A nanobody against primosomal replication protein N

A lone tyrosine stands out at the binding site on primosomal replication protein N from Betaproteobacteria, a surface that also takes in a leucine-bearing helix, neighboring strands and the C-terminal tail. The binder is a nanobody of 126 residues. All structures and effects on binding described here are computed rather than measured, and they may be mistaken.

Target sequence: MLTGKLLELAALRYTPAGIPALNFRIVHHSQQVEAGSPRLVECEMPALALGQTALLLAGAKPGDALRLTGFLAAKSLKSRTPVLHVNEIEFLEGIDHGI

Starting nanobody: EVQLVESGGGLVQAGDSLRLSCTASGRISSNAVVAWFRQAPGKEREFVSVIFWRRGSTDYADSVRGRFSISADSAKNTVYLQMNSLKPEDTAVYYCAVLTLRPRGSPSGRGYDEHWGQGTQVTVSS

Backbone model:
Amino acid sequence: MLTGKLLELAALRYTPAGIPALNFRIVHHSQQVEAGSPRLVECEMPALALGQTALLLAGAKPGDALRLTGFLAAKSLKSRTPVLHVNEIEFLEGIDHGI
Amino acid sequence: EVQLVESGGGLVQAGDSLRLSCTASGRISSNAVVAWFRQAPGKEREFVSVIFWRRGSTDYADSVRGRFSISADSAKNTVYLQMNSLKPEDTAVYYCAVLTLRPRGSPSGRGYDEHWGQGTQVTVSS
Repeated sequence: MLTGKLLELAALRYTPAGIPALNFRIVHHSQQVEAGSPRLVECEMPALALGQTALLLAGAKPGDALRLTGFLAAKSLKSRTPVLHVNEIEFLEGIDHGI
Repeated sequence: EVQLVESGGGLVQAGDSLRLSCTASGRISSNAVVAWFRQAPGKEREFVSVIFWRRGSTDYADSVRGRFSISADSAKNTVYLQMNSLKPEDTAVYYCAVLTLRPRGSPSGRGYDEHWGQGTQVTVSS
């Protein structure tokens, strides 16, 4: 599970099987306790959504707050960079309805 | 609760046109995404076209791009799919779906609702 704000959205694309796909980035900020000491955390995570989740995210805006659940996988057979494959989303405060 | 009713399906010949309609019983939220899907016998349901309700922008699967056109009449809570140059490969049950973002506390756990119509049959003979 990862919470963060939507940073970048690629254009909606389609897999060879015709499934909607959306590549995006999320920025995470939190305060954690590590070995008894507080730590501010900031990181960016590349992510991929498929299907209906991709359609919904294609309508979102940078700065929208999200909670994502999914799994990590390598970007490709040639690149071990992790990508978050999203199974579930929850839109949090900051979602713009009907501007 | 939004209910969707598709109409306009039928039996046509290759090269013909049809227009499908999808009418919602209630107001479609401005943050909604409305999409058409189709399912041919023995195949999985596939994406056809989408309209983003707030922006009015549209997109299409590659197999229908240039032949199909999605549009909306917000006053009538209706989405249309104009299908031109129909091919036998377009034969399927066509489903309308509305995907709506929920505010916090969604019971689905996904953060959005899905509403589907009953489907309308389109059959294209060669």

Numbering runs sequentially along each chain, not by an antibody scheme. At the outset, nanobody residues Val33, Phe47, Val50 and Leu99 gather around the target's Leu55, and Asp59 hydrogen-bonds to the target's Tyr14. Each mutant is made from, and compared with, the best design so far, called the working design. Replacements are always in the nanobody.

L101R alters a CDR3 leucine that rests against target Leu56 and Phe91. The replacement is computed to be strongly favorable, and it enters the working design. Arginine keeps the Phe91 contact and forms a salt bridge with target Asp64. Its long side chain probably suits a spot where nonpolar surface lies beside a negative charge.

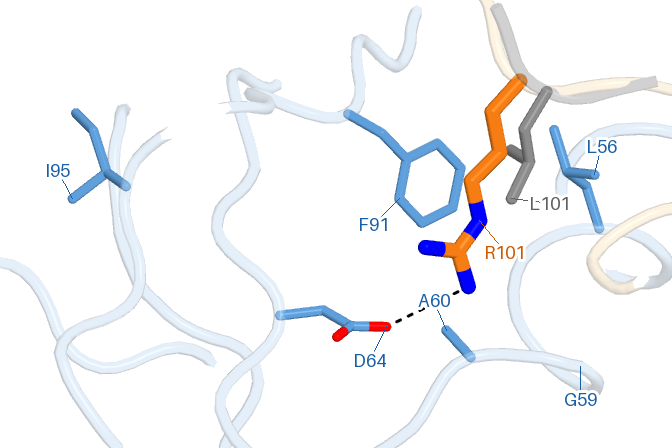
L101R, with the old side chain in gray, the new one in orange, and target residues including Leu56, Asp64 and Phe91 in blue. Each close-up shows one of several predicted models, with close polar atoms joined by dashes; a bond that most other predictions lack is treated as absent in the text.

N31H/G109P changes a CDR1 asparagine with no steady contact and a CDR3 glycine that grazes target Glu88. This mutant ranks higher, and both replacements are kept. His31 lies against target Gly94 and hydrogen-bonds to its backbone, while Pro109 remains peripheral. Nanobody Val2 and Arg27 now engage the tail at Ile99, and Ser29 at Asp96, although Gly111 loses a backbone bond to target Ile89. A better hold on the tail may explain the gain, but neither replacement can be credited alone.

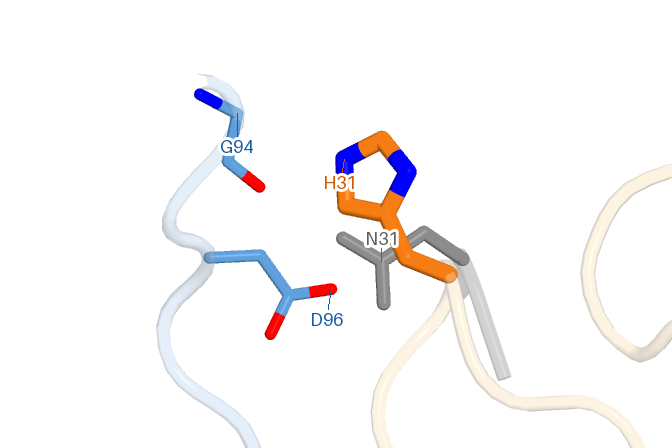
N31H beside target Gly94 and Asp96.

R101L removes the arginine that touches target Asp64 and Phe91. The mutant ranks far lower. Leucine finds target Leu56, Phe91 and Ile95, but the salt bridge goes, along with several tail contacts. Nonpolar packing apparently cannot substitute for the charge pair.

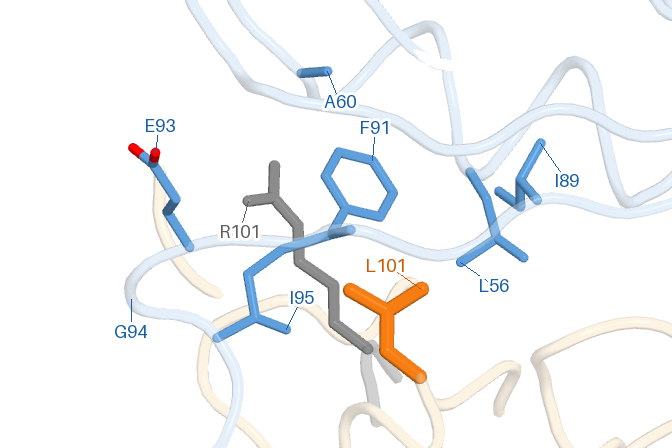
R101L among target Leu56, Phe91 and Ile95.

In R27M/R102Q, the CDR1 arginine has hydrogen bonds to the backbone of target His97 and Ile99, whereas the CDR3 arginine only brushes Phe91. The ranking is essentially unchanged, so the working design stays. Both new residues make glancing contacts. Nanobody Ser29 and Ser30 release target Asp96, and Ser29 bonds to the Ile99 backbone instead, suggesting that the tail can be held in more than one way.

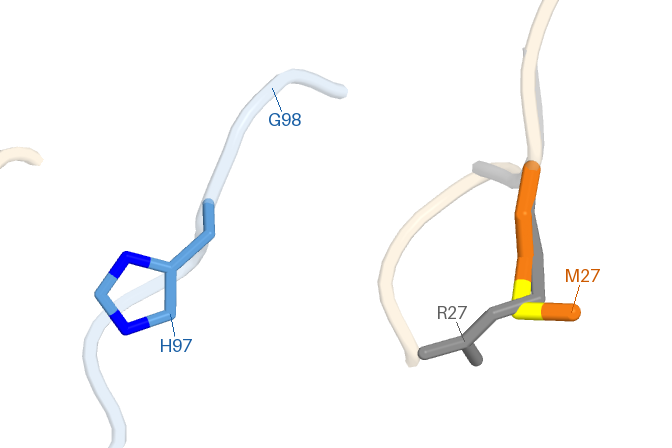
R27M near target His97 and Gly98.

V33N/R102Y replaces the CDR1 valine that sits on target Leu55 and Leu56, together with the lightly engaged Arg102. The pair is computed to be highly unfavorable. No reliable binding arrangement emerges, so there are no new contacts to interpret. A polar amide may suit the leucines poorly, though the tyrosine could also be responsible.

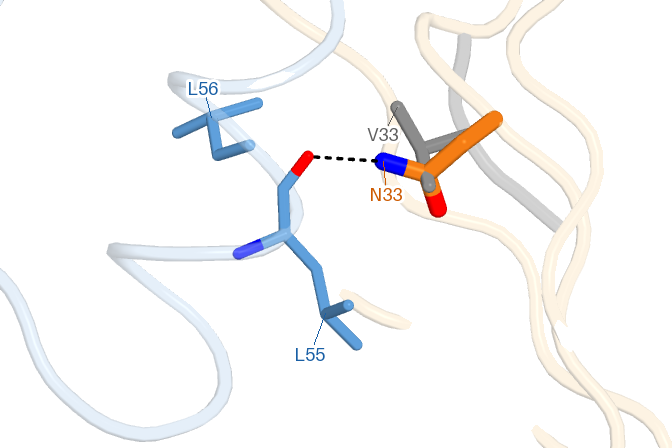
V33N with target Leu55 and Leu56.

A35D/P109I involves a CDR1 alanine just within reach of target Leu55 and the proline that skims Glu88. It ranks much lower. Asp35 presses against Leu55, while nanobody Leu99 loses that leucine and Tyr112 loses target Ile89. Ile109 stays at the margin. Placing a carboxylate against a hydrophobic side chain, away from water, is the likelier cost.

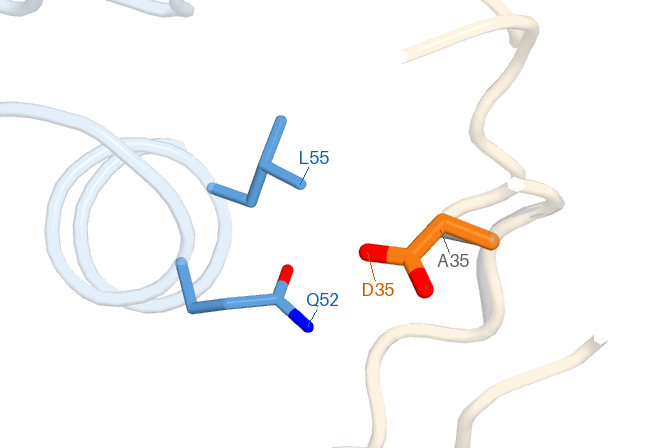
A35D next to target Gln52 and Leu55.

G105V/P109L changes the same proline and a CDR3 glycine whose backbone hydrogen-bonds to target Glu90. The computed effect is about neutral, and the mutant is not adopted. Val105 has no steady partner and Leu109 scarcely meets Glu88. New contacts from nanobody Arg55 to target Gly59, and from Arg101 to the Glu93 backbone, may offset the lost bond.

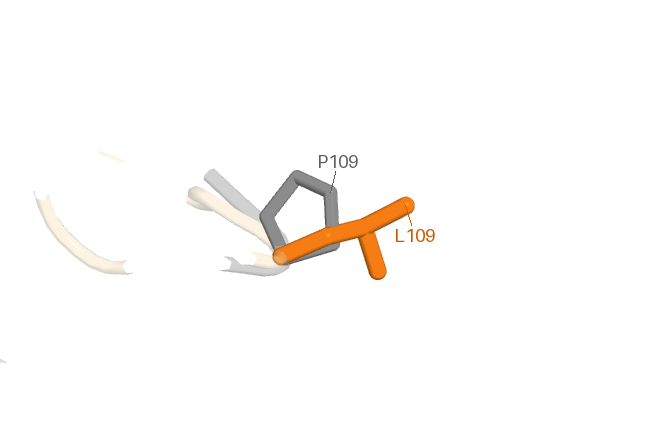
P109L, with no target residue close enough to be drawn.

S30T/V33N alters a CDR1 serine hydrogen-bonded to target Asp96 and the valine on Leu55 and Leu56. The result is computed to be strongly unfavorable. Thr30 preserves the serine's bonds, Asn33 bonds to the backbone of both leucines, and nanobody Arg54 gains a salt bridge with target Asp64, though Tyr112 leaves target Ile89. Since the threonine changes little, suspicion falls on the asparagine: its hydrogen bonds seem a poor exchange for valine's nonpolar fit.

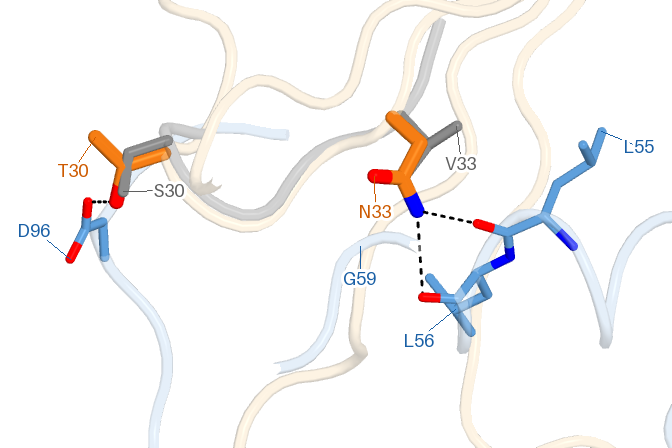
V33N and S30T with target Leu55, Leu56, Gly59 and Asp96.

R27N shortens the residue that bonds to the backbone of target His97 and Ile99. It ranks about level with the working design, which is retained. Asparagine gives up His97 but keeps the main-chain bond to Ile99, so the arginine side chain appears dispensable.

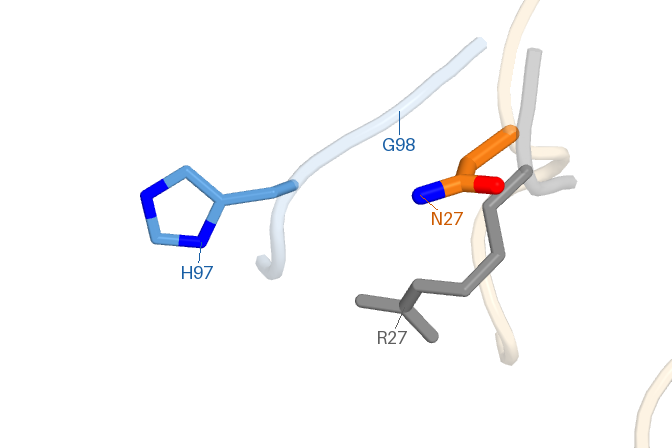
R27N near target His97 and Gly98.

V33I/R102Y enlarges both the valine against target Leu55 and Leu56 and the arginine at the edge of Phe91. This combination ranks far lower and yields no dependable model of the complex. Isoleucine may crowd the helix, but Tyr102 is common to both mutants that have so far lacked a reliable arrangement, and the two causes cannot be separated.

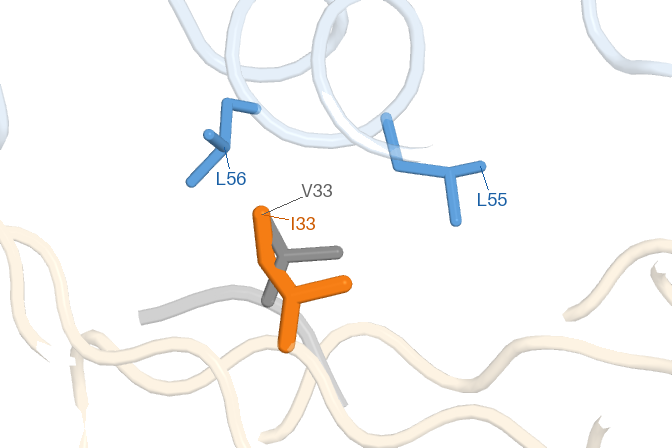
V33I with target Leu55 and Leu56.

D59I/R110I replaces the CDR2 aspartate that touches and hydrogen-bonds to target Tyr14, and a CDR3 arginine paired through its backbone with target Ile89. The change is computed to be very unfavorable, and the nanobody's placement becomes uncertain. Isoleucine's side chain cannot accept a bond from the tyrosine hydroxyl, a plausible cause, although a disturbance of CDR3 is also possible.

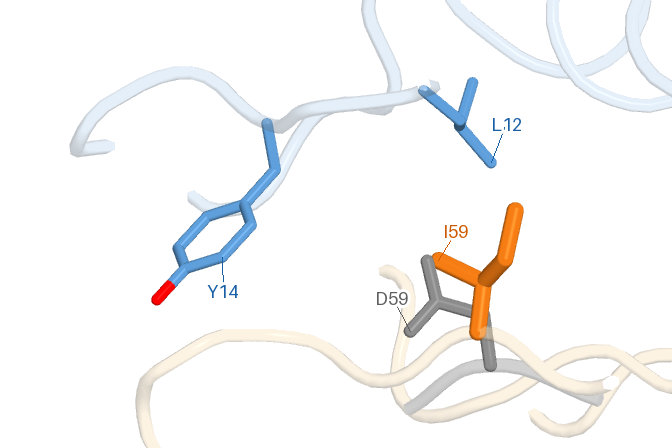
D59I beside target Leu12 and Tyr14.

R101I puts a branched residue in place of the arginine that meets target Asp64 and Phe91. It ranks much lower. Isoleucine keeps Phe91, but the salt bridge and several tail contacts disappear. As with leucine, the missing charge is the probable reason.

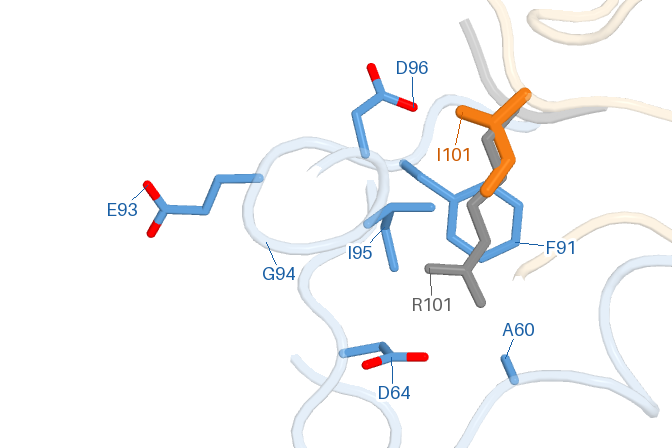
R101I with target Asp64, Phe91 and Ile95.

R101L/P103S changes that same arginine and a CDR3 proline in faint contact with target Ile95. The mutant is computed to be strongly unfavorable. Leu101 rests on target Leu56 and Phe91, Ser103 finds no lasting partner, and the hold on the tail loosens. The loss of arginine seems sufficient to account for this.

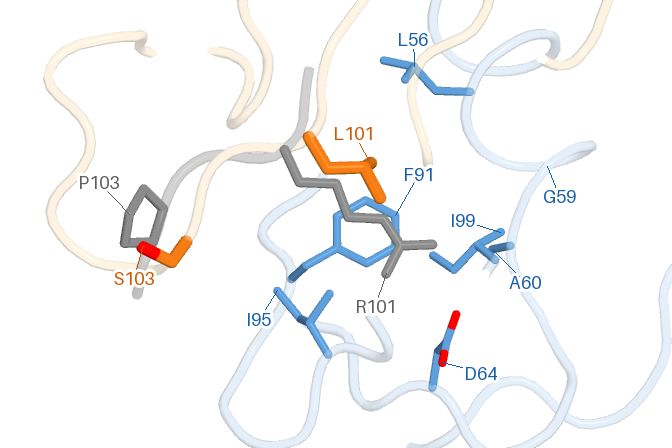
R101L and P103S with target Leu56, Asp64, Phe91 and Ile95.

T100K/G111F enlarges two lightly engaged CDR3 residues, a threonine near target Leu56 and Ile99 and a glycine near Ile89 and Glu90. This mutant ranks lower. Lys100 reaches the tail at Gly98 and Ile99, and Phe111 lies against target Glu88, but nanobody Arg110 and Tyr112 both lose target Ile89. The added bulk may pull CDR3 off that strand.

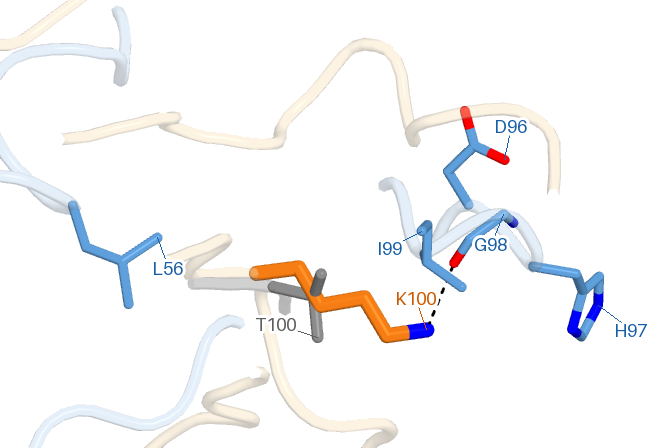
T100K with target Leu56, Gly98 and Ile99.

F52T/W53L alters a CDR2 phenylalanine lying on target Ala58 and Gly59 and a tryptophan without a steady contact. The pair is computed to be favorable and joins the working design. Thr52 covers the same residues, and Leu53 remains unengaged. Nanobody Arg54 now touches target Lys61 and forms a salt bridge with Asp64, while Arg55 meets Gly59. Smaller side chains may let the loop settle closer, though their separate contributions are unknown.

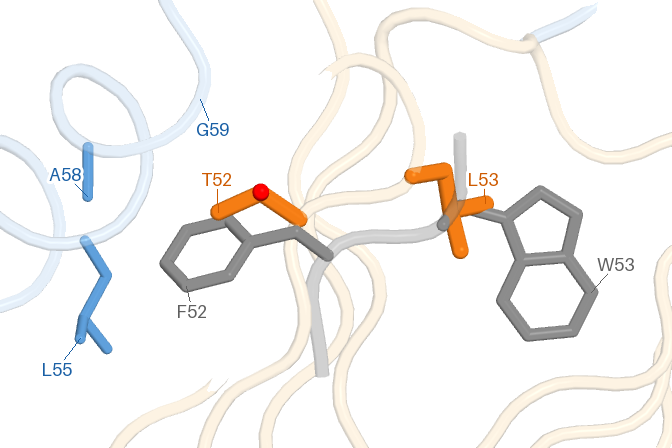
F52T and W53L near target Leu55, Ala58 and Gly59.

Y112D replaces the CDR3 tyrosine that spans target Thr53, Leu56 and Ile89. The ranking falls far lower. Aspartate makes no steady contact, and nanobody Phe37, Leu99 and Arg110 lose their contacts with target Gln52, Leu56 and Ile89, respectively. The ring probably fills a nonpolar space between helix and strand that a short, charged group cannot.

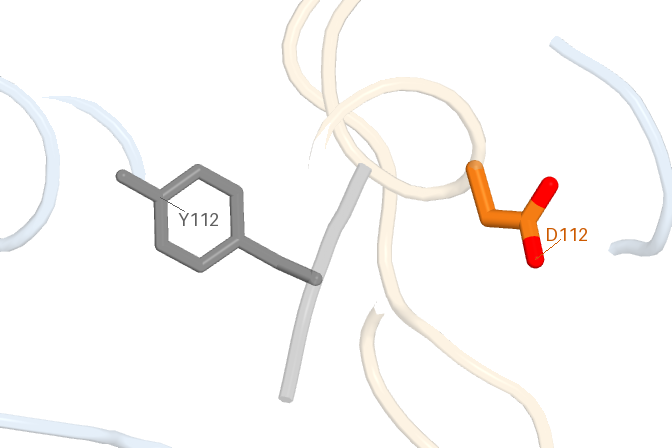
Y112D, with the old binder laid onto the new pose and no target residue close enough to be drawn.

R101L/E114A removes the arginine at target Asp64 and Phe91 and a CDR3 glutamate resting on target Gln52. It is computed to be unfavorable. Leu101 touches target Leu56, Phe91 and Ile95, while Ala114 hardly reaches Gln52. Nanobody Phe37 also loses Gln52, and His115 loses target Ile99. The broken salt bridge likely contributes, and the alanine's share is unresolved.

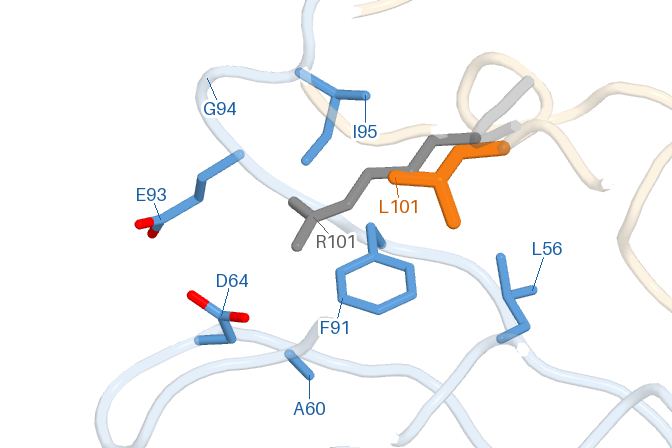
R101L with target Leu56, Asp64, Phe91 and Ile95.

The best design overall carries N31H/F52T/W53L/L101R/G109P. It ranks far higher than the starting nanobody, and its interface is predicted with confidence.

Final nanobody: EVQLVESGGGLVQAGDSLRLSCTASGRISSHAVVAWFRQAPGKEREFVSVITLRRGSTDYADSVRGRFSISADSAKNTVYLQMNSLKPEDTAVYYCAVLTRRPRGSPSPRGYDEHWGQGTQVTVSS

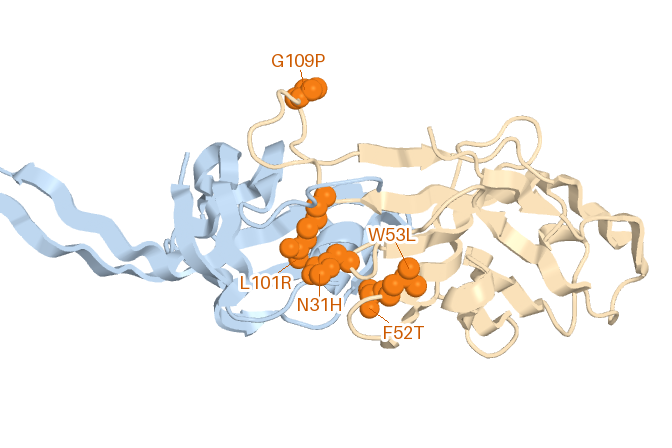
The final complex, with the target in pale blue, the nanobody in pale orange and side chains that differ from the start as orange spheres.

The predictions favor a binder that covers the target's Leu55 and Leu56 with nonpolar side chains, here Val33, Phe37, Phe47, Val50 and Leu99. The clearest single preferences are for arginine at nanobody position 101, reaching past target Phe91 to Asp64, and for tyrosine over aspartate at 112, bridging the helix and target Ile89. Evidence from paired replacements also supports small residues at 52 and 53, a hydrogen-bond acceptor at 59 for target Tyr14, and an intact backbone pairing between position 110 and target Ile89. The target's tail offers further contacts, while nanobody positions 27 and 109 appear to allow some variety.

The models argue against aliphatic residues at 101 and, less conclusively, against polar or charged groups at 33 and 35, tyrosine at 102, and added bulk at 100 and 111 together. New hydrogen bonds are not predicted to compensate when the nonpolar core is disturbed.